Nanobody design against a bacterial single-stranded DNA-binding protein

A surface that mixes opposite charges with exposed nonpolar groups is an awkward thing to bind, because a side chain suited to one residue may be unwelcome beside the next. This site on the single-stranded DNA-binding protein of Deltaproteobacteria bacterium HGW-Deltaproteobacteria-12 posed that problem: a lysine lay between two acids on a helix, beside strands bearing a threonine and a phenylalanine. All structures and outcomes here were predicted by a model, and none was measured.

Target sequence: MNKVQLEGRLGRDPETKFTASATQITTVSLATSNDYKDKATGQYVKKPASWHSIVCFGDVAKALAEYRKGDIIHAEGKIQYEDWTDAEGKKRTGTKIICFSVELKTT

Starting nanobody: QVQLVESGGGLVQAGGSLRLSCAASGSNLRLSYAGWYRQAPGKQRELVAAITSDGTIYYADSVKGRFTLSRDNAKNTVYLQMNSLKPEDTAVYYCNVYYRRDYWGQGTQVTVSS

The two are predicted to dock like this:
Amino acid sequence: MNKVQLEGRLGRDPETKFTASATQITTVSLATSNDYKDKATGQYVKKPASWHSIVCFGDVAKALAEYRKGDIIHAEGKIQYEDWTDAEGKKRTGTKIICFSVELKTT
Amino acid sequence: QVQLVESGGGLVQAGGSLRLSCAASGSNLRLSYAGWYRQAPGKQRELVAAITSDGTIYYADSVKGRFTLSRDNAKNTVYLQMNSLKPEDTAVYYCNVYYRRDYWGQGTQVTVSS
Repeated sequence: MNKVQLEGRLGRDPETKFTASATQITTVSLATSNDYKDKATGQYVKKPASWHSIVCFGDVAKALAEYRKGDIIHAEGKIQYEDWTDAEGKKRTGTKIICFSVELKTT
Repeated sequence: QVQLVESGGGLVQAGGSLRLSCAASGSNLRLSYAGWYRQAPGKQRELVAAITSDGTIYYADSVKGRFTLSRDNAKNTVYLQMNSLKPEDTAVYYCNVYYRRDYWGQGTQVTVSS
């Protein structure tokens, strides 16, 4: 099983492109909170957010493309690792969340 | 709820032009996906042209430079201007709008005679 659920804020407006086979691809960055409540003080401790690369295809991409920077969304998908060699010959690894559902959380 | 009314199809000679119209009610086309698909007899439905909610425009390679997708926000209408028509453009053309879900028109026949 490869399944992930994320809820967070969009860090930018989504971007869209199409494959040669006419499939819509829409991508965005999603920030999830790492804040926690300190048991000793009862106060929330701010932590740097975790940033996720969200990639959607087809109808899910159509839904994501309606969202805007700062929107809170729920995303479900799978983790995909990507390897490449950069222009300097160094091997690089990145991660994406390939989503099969997204939902806007209304404020 | 979105309702779609298509018009502008018909019979035309090769090299001619047609303008398809899709009037949508209950949606803001500035903020929604809108596009045209076509289906020829014995073939699968294919995307011809689309504009996405973020403003990206797609054209199928077979129609680039000949077809132009446009929008009239005052009339809430999406247009497909089809120029330099060829017999292989003969198909039923369907308007598609996405706003939270897909909506489809009834289809309009375009026939290009040689």

Numbering runs sequentially along each chain, without an antibody scheme. At the start, the binder's CDR2 loop covered target T16 and F18, while Y33 in CDR1 and Y98 in CDR3 lay against the helix at target K62. This design was the first lead.

The R100→Y mutant's predicted affinity sank far below that of the current lead. In CDR3, R100 had hydrogen-bonded to target E66 through its backbone, and the tyrosine version could not be placed reliably. Tyrosine has the same backbone, so that contact alone did not explain the loss.

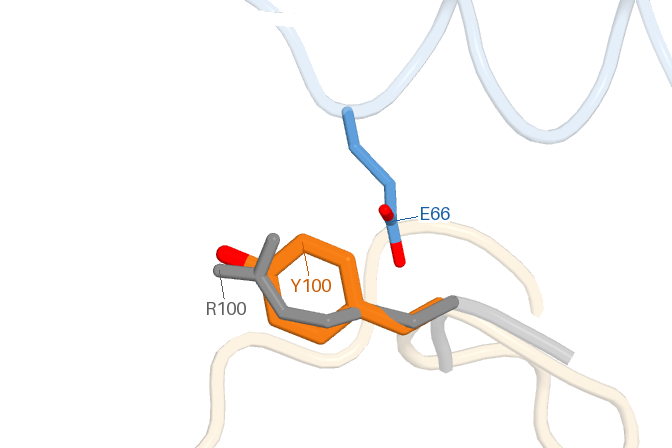
R100→Y beside target E66, with the old side chain in gray, the new one in orange and the target in blue. These views use one predicted model apiece and draw its polar contacts as dashes; only those that persist from model to model count as bonds in the text.

Computed affinity following D54→G turned out much lower. The CDR2 aspartate had made hydrogen bonds to target T16, including its backbone, and no dependable binding mode emerged without it. Glycine removes the side chain and loosens a loop, and either effect could have mattered.

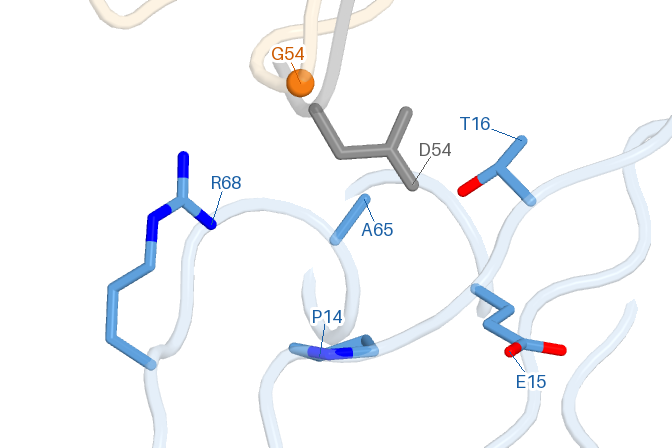
D54→G with target P14, E15, T16, A65 and R68.

With D54→S in place, modelled binding was weaker than for the current lead, and the arrangement of the complex was uncertain. Serine can form hydrogen bonds, but a small polar side chain was apparently not enough to replace aspartate's hold on target T16.

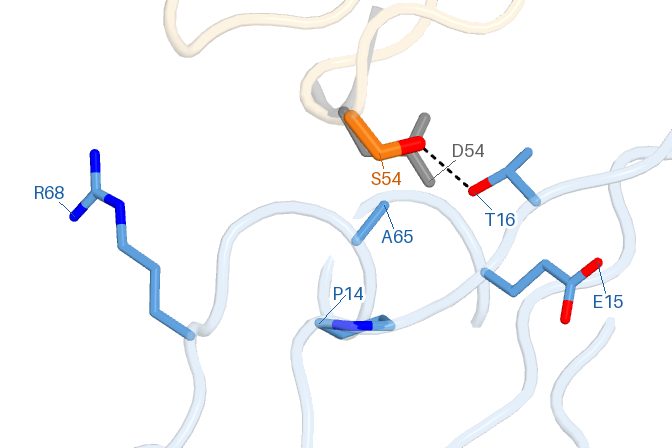
D54→S with target P14, E15, T16, A65 and R68.

The Y33→E change severely compromised predicted affinity. The binder's tyrosine had rested against target K62, and the mutant had no well-defined position. An acid might seem a natural partner for lysine, but most of a lysine side chain is hydrocarbon, which the ring probably covered better.

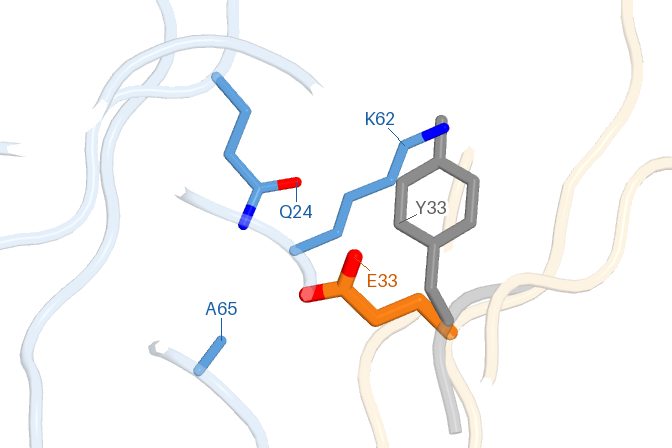
Y33→E laid onto the earlier design's pose, with target Q24, K62 and A65.

The Y99→W mutant's expected affinity fell below that of the current lead. This CDR3 tyrosine had only grazed target E66, and tryptophan left the docking unresolved. The larger ring may have disturbed the loop, although so faint a contact offered little explanation.

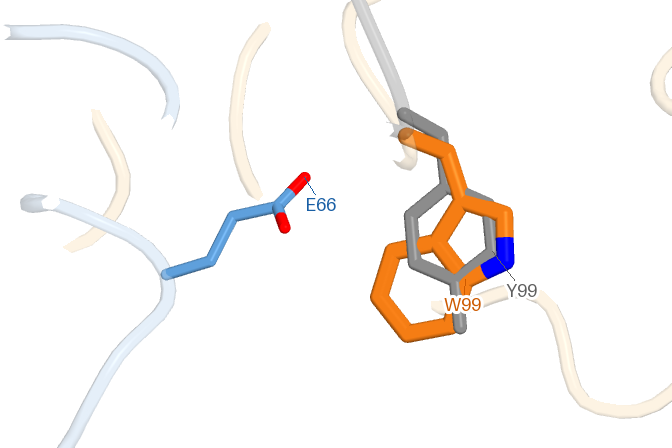
Y99→W beside target E66.

Predicted affinity following D102→N turned out higher. The CDR3 aspartate had formed a salt bridge with target K62 while sitting close to the like charge of target D59. Asparagine gave up the bridge and hydrogen-bonded to D59 instead. Its neutral amide is similar in size and can donate a hydrogen bond, so turning repulsion into attraction probably outweighed the lost ion pair. This mutant became the current lead.

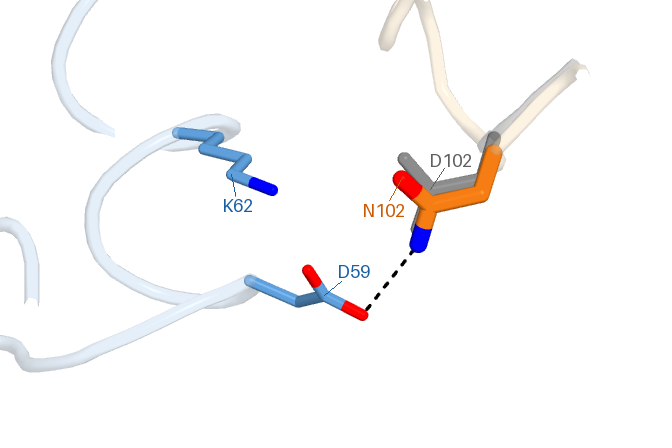
D102→N with target D59 and K62.

With Y98→V in place, computed binding was far weaker than for the current lead. The binder's tyrosine had lain across target D59, K62 and A63, and valine yielded no trustworthy complex. A short, branched side chain probably could not span that stretch of helix.

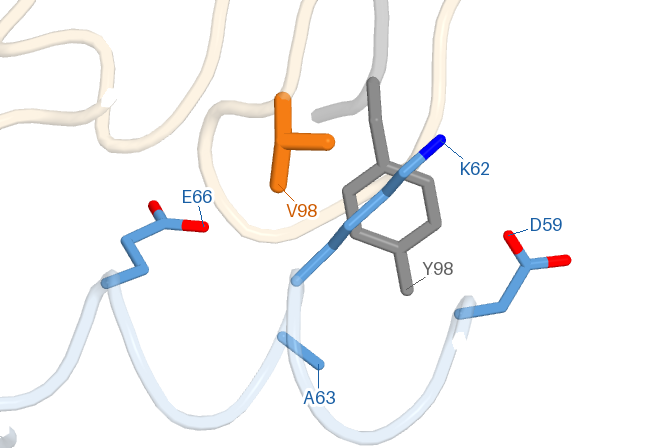
Y98→V with target D59, K62, A63 and E66.

The R100→K change left predicted affinity about the same. Binder R100 by now only brushed target E66, and lysine did likewise. Given the earlier tyrosine result, a flexible, positive side chain may have been what suited this position. The current lead kept arginine.

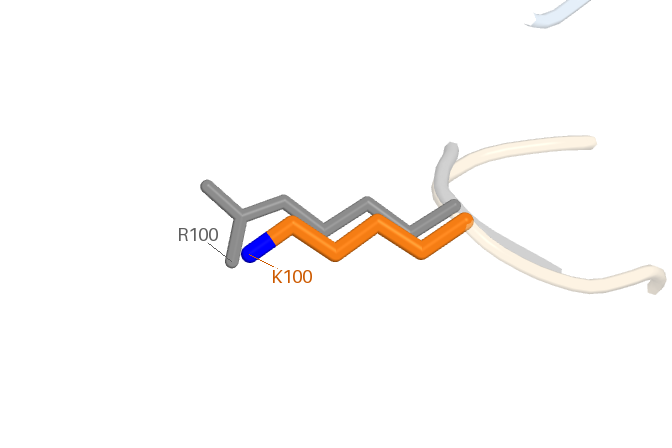
R100→K, with no target residue close enough to be drawn.

The Y33→D mutant's modelled affinity dropped far below that of the current lead. The ring that had leaned on target K62 was gone, and the binder's placement became unreliable. Both acids had now fared badly here, suggesting that opposite charge could not substitute for packing.

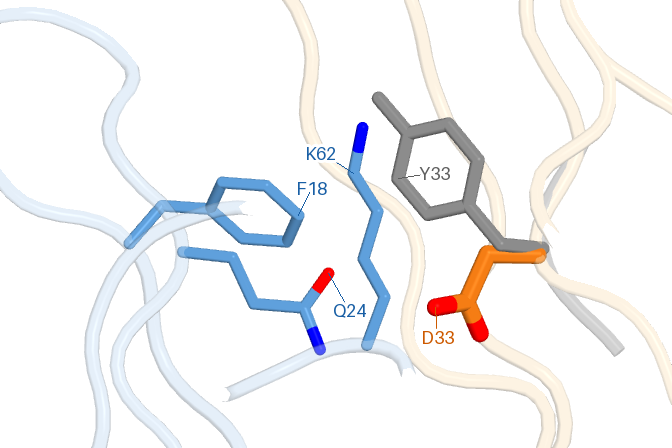
Y33→D laid onto the earlier design's pose, with target F18, Q24 and K62.

Expected affinity following I57→L came out higher. In CDR2, isoleucine had made no lasting target contact, and leucine only skimmed target F18. Its neighbours gained more: binder T52 now packed against target Q24, and binder T56 hydrogen-bonded to target T16. Moving the side-chain branch away from the backbone may have let the loop settle better. L57 joined N102 in the current lead.

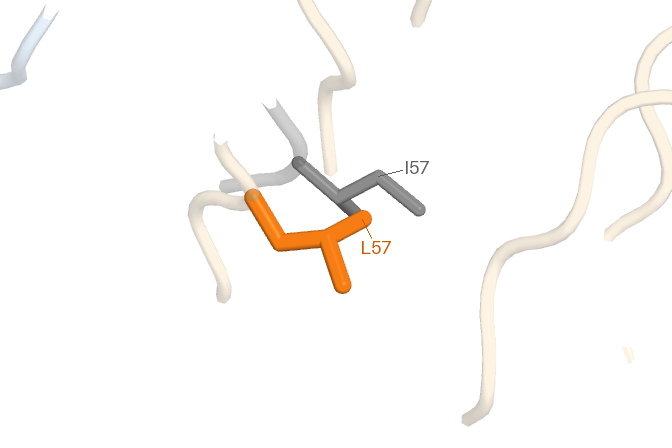
I57→L, with no target residue close enough to be drawn.

With S53→M in place, predicted binding was about the same as for the current lead. The CDR2 serine had hydrogen-bonded to the backbone of target A65, whereas methionine made glancing contact with target A65, E66 and R68. Those touches from a flexible chain may have offset the lost bond. Serine stayed.

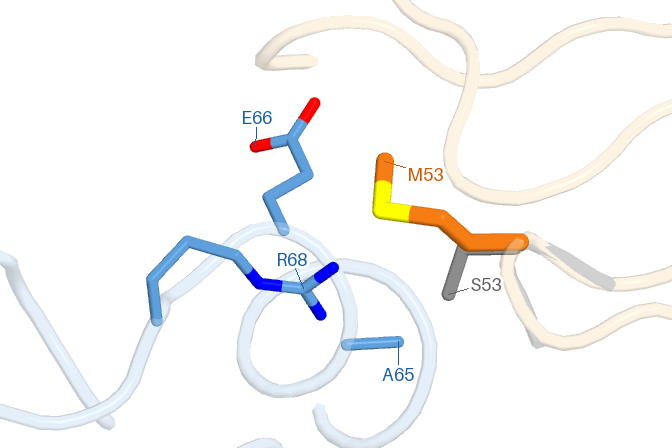
S53→M with target A65, E66 and R68.

The S53→F change reduced computed affinity. Phenylalanine lay against target R68 but gave up the bond to target A65. Methionine had lost that bond without evident cost, so the bulk and rigidity of the ring were the likelier trouble.

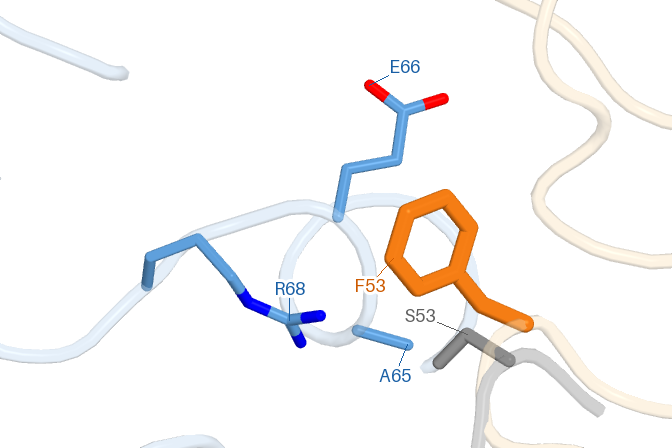
S53→F with target A65, E66 and R68.

The Y98→D mutant's predicted affinity sank far below that of the current lead, in which the tyrosine covered target K62, A63 and E66. No convincing complex was found. Aspartate removed the broad ring and probably also brought an unwelcome negative charge near target D59 and E66.

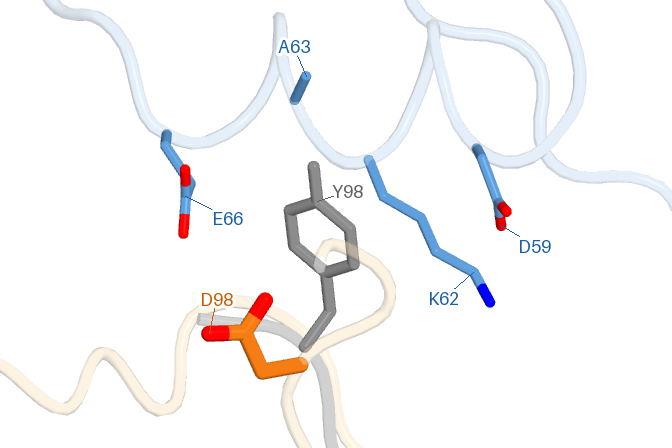
Y98→D laid onto the earlier design's pose, with target D59, K62, A63 and E66.

Modelled affinity following Y98→V, now tried with L57 present, again turned out much lower. Without the ring over target K62, A63 and E66, the docking was once more uncertain. The gain in CDR2 evidently had not made this part of CDR3 dispensable.

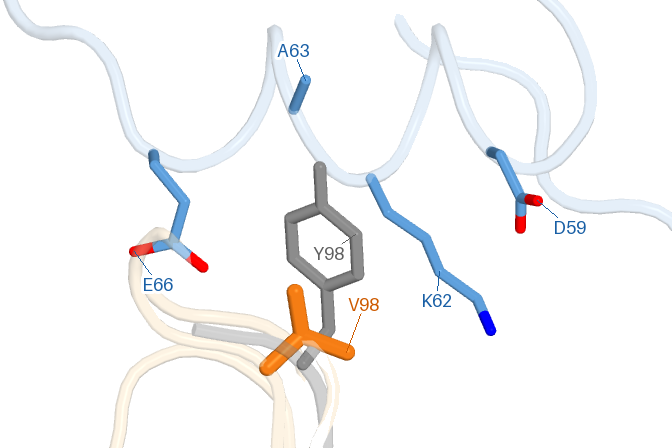
Y98→V with target D59, K62, A63 and E66.

With R30→D in place, binding was predicted to be far weaker than for the current lead. This CDR1 arginine had no persistent target contact, and the mutant could not be positioned with confidence, so contacts did not explain the result. Reversing the charge might have altered the loop or its longer-range electrostatics.

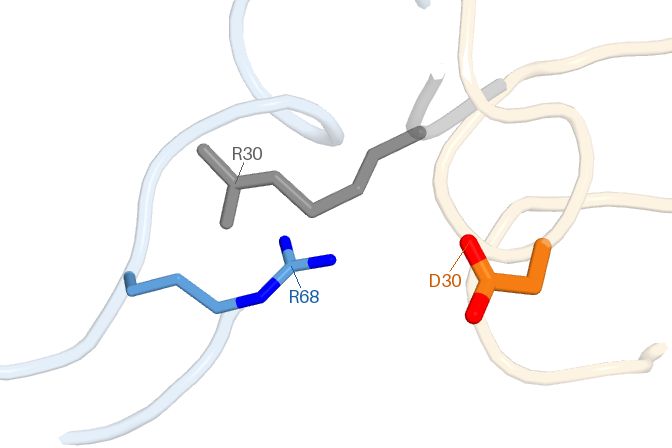
R30→D laid onto the earlier design's pose, with target R68.

The T52→F change sharply cut expected affinity. The binder's threonine had hydrogen-bonded to target T16 while nestling against target T16, F18 and Q24, and no clear binding mode survived its replacement. Phenylalanine lacks the hydroxyl and was probably too large for the space.

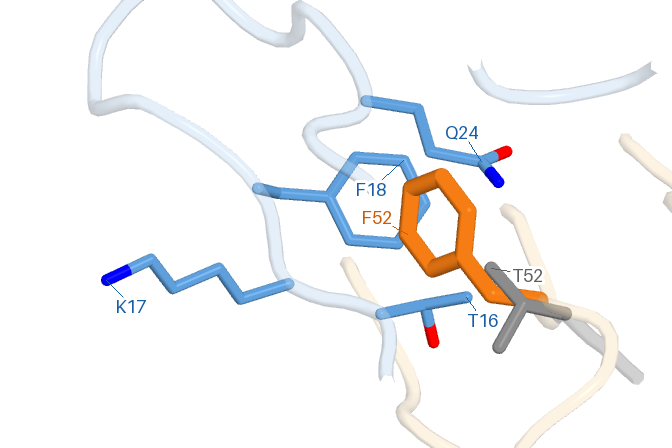
T52→F laid onto the earlier design's pose, with target T16, K17, F18 and Q24.

The Y98→M mutant's computed affinity fell far below that of the current lead. Methionine is longer than valine, yet it gave no reliable replacement for the packing against target K62, A63 and E66. Nonpolar reach alone seemed insufficient.

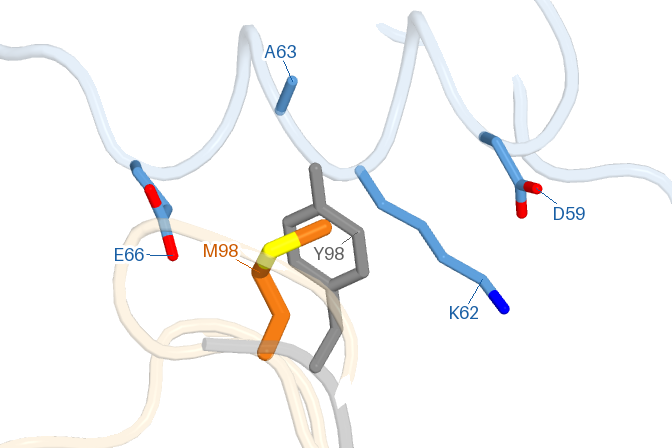
Y98→M with target D59, K62, A63 and E66.

Predicted affinity following Y98→N turned out much lower, and the complex was poorly defined. A neutral polar group apparently could not stand in for the ring over target K62, A63 and E66 either. Together, the changes here pointed to a need for tyrosine's broad, flat shape, although none separated the ring's role from the hydroxyl's.

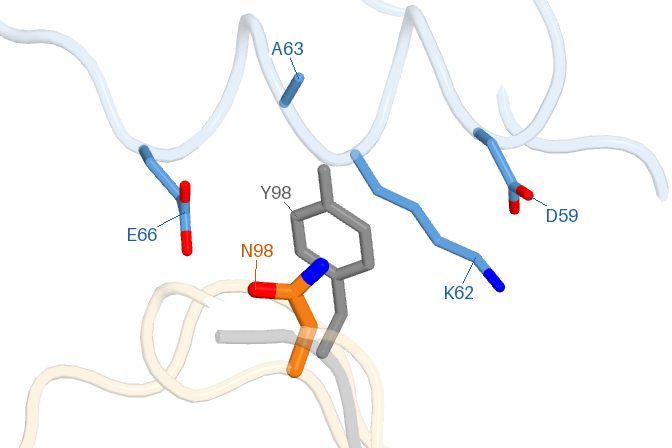
Y98→N laid onto the earlier design's pose, with target D59, K62, A63 and E66.

With D54→T in place, modelled binding was stronger than for the current lead. Threonine lost aspartate's bond to the backbone of target T16 but kept a hydrogen bond and packing with that residue, so its own contacts did not explain the gain. Its methyl group may have supplied packing and loop restraint that serine and glycine lacked, though those were tested on the starting design. A neutral group is also cheaper than a charge to withdraw from water. The change was kept.

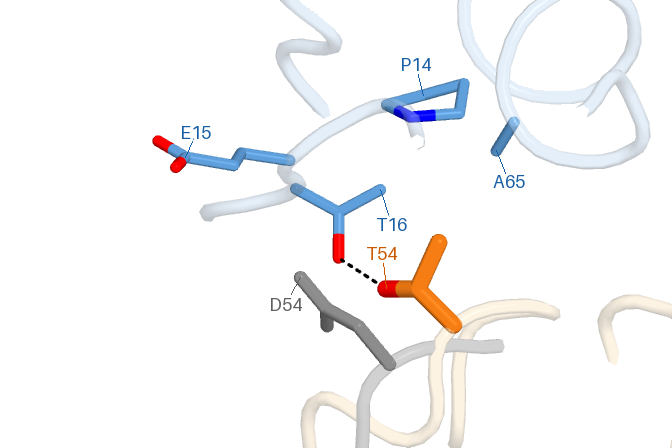
D54→T with target P14, E15, T16 and A65.

The best design overall carried D102→N, I57→L and D54→T. It was predicted to bind far better than the start, with a confidently modelled interface.

Final sequence: QVQLVESGGGLVQAGGSLRLSCAASGSNLRLSYAGWYRQAPGKQRELVAAITSTGTLYYADSVKGRFTLSRDNAKNTVYLQMNSLKPEDTAVYYCNVYYRRNYWGQGTQVTVSS

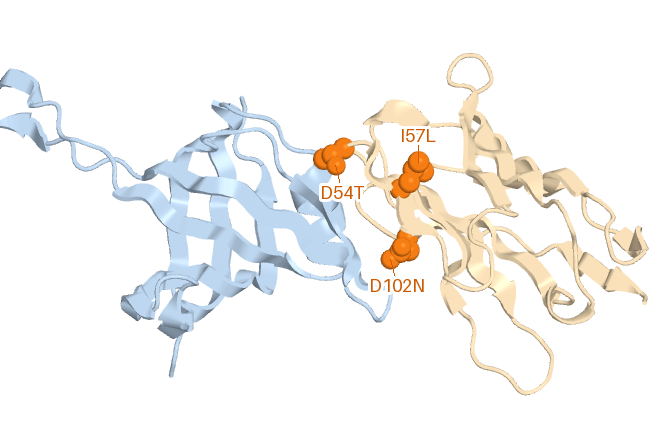
The whole final complex, with the target in pale blue, the binder in pale orange and the side chains that differ from the start as orange spheres.

On the target's helix, the predictions favored tyrosines at binder positions 33 and 98, packed around target K62, and a neutral amide at binder position 102 facing target D59. On the strands, they favored compact threonines at binder positions 52 and 54, which joined binder T56 in hydrogen bonding and packing with target T16. Binder L57 seemed to help indirectly, while binder Y58 and L47, never varied, covered target A22, with Y58 also meeting target F18. Binder position 53 accepted serine or methionine, and position 100 arginine or lysine.

Within the binder, the predictions disfavored acids at 30 and 33, every tested replacement of Y98, glycine or serine at 54, phenylalanine at 52 or 53, tryptophan at 99 and tyrosine at 100. Despite the charges on this site, they favored aromatic packing and well-fitted neutral hydrogen-bonding groups over acids placed near the target's lysine.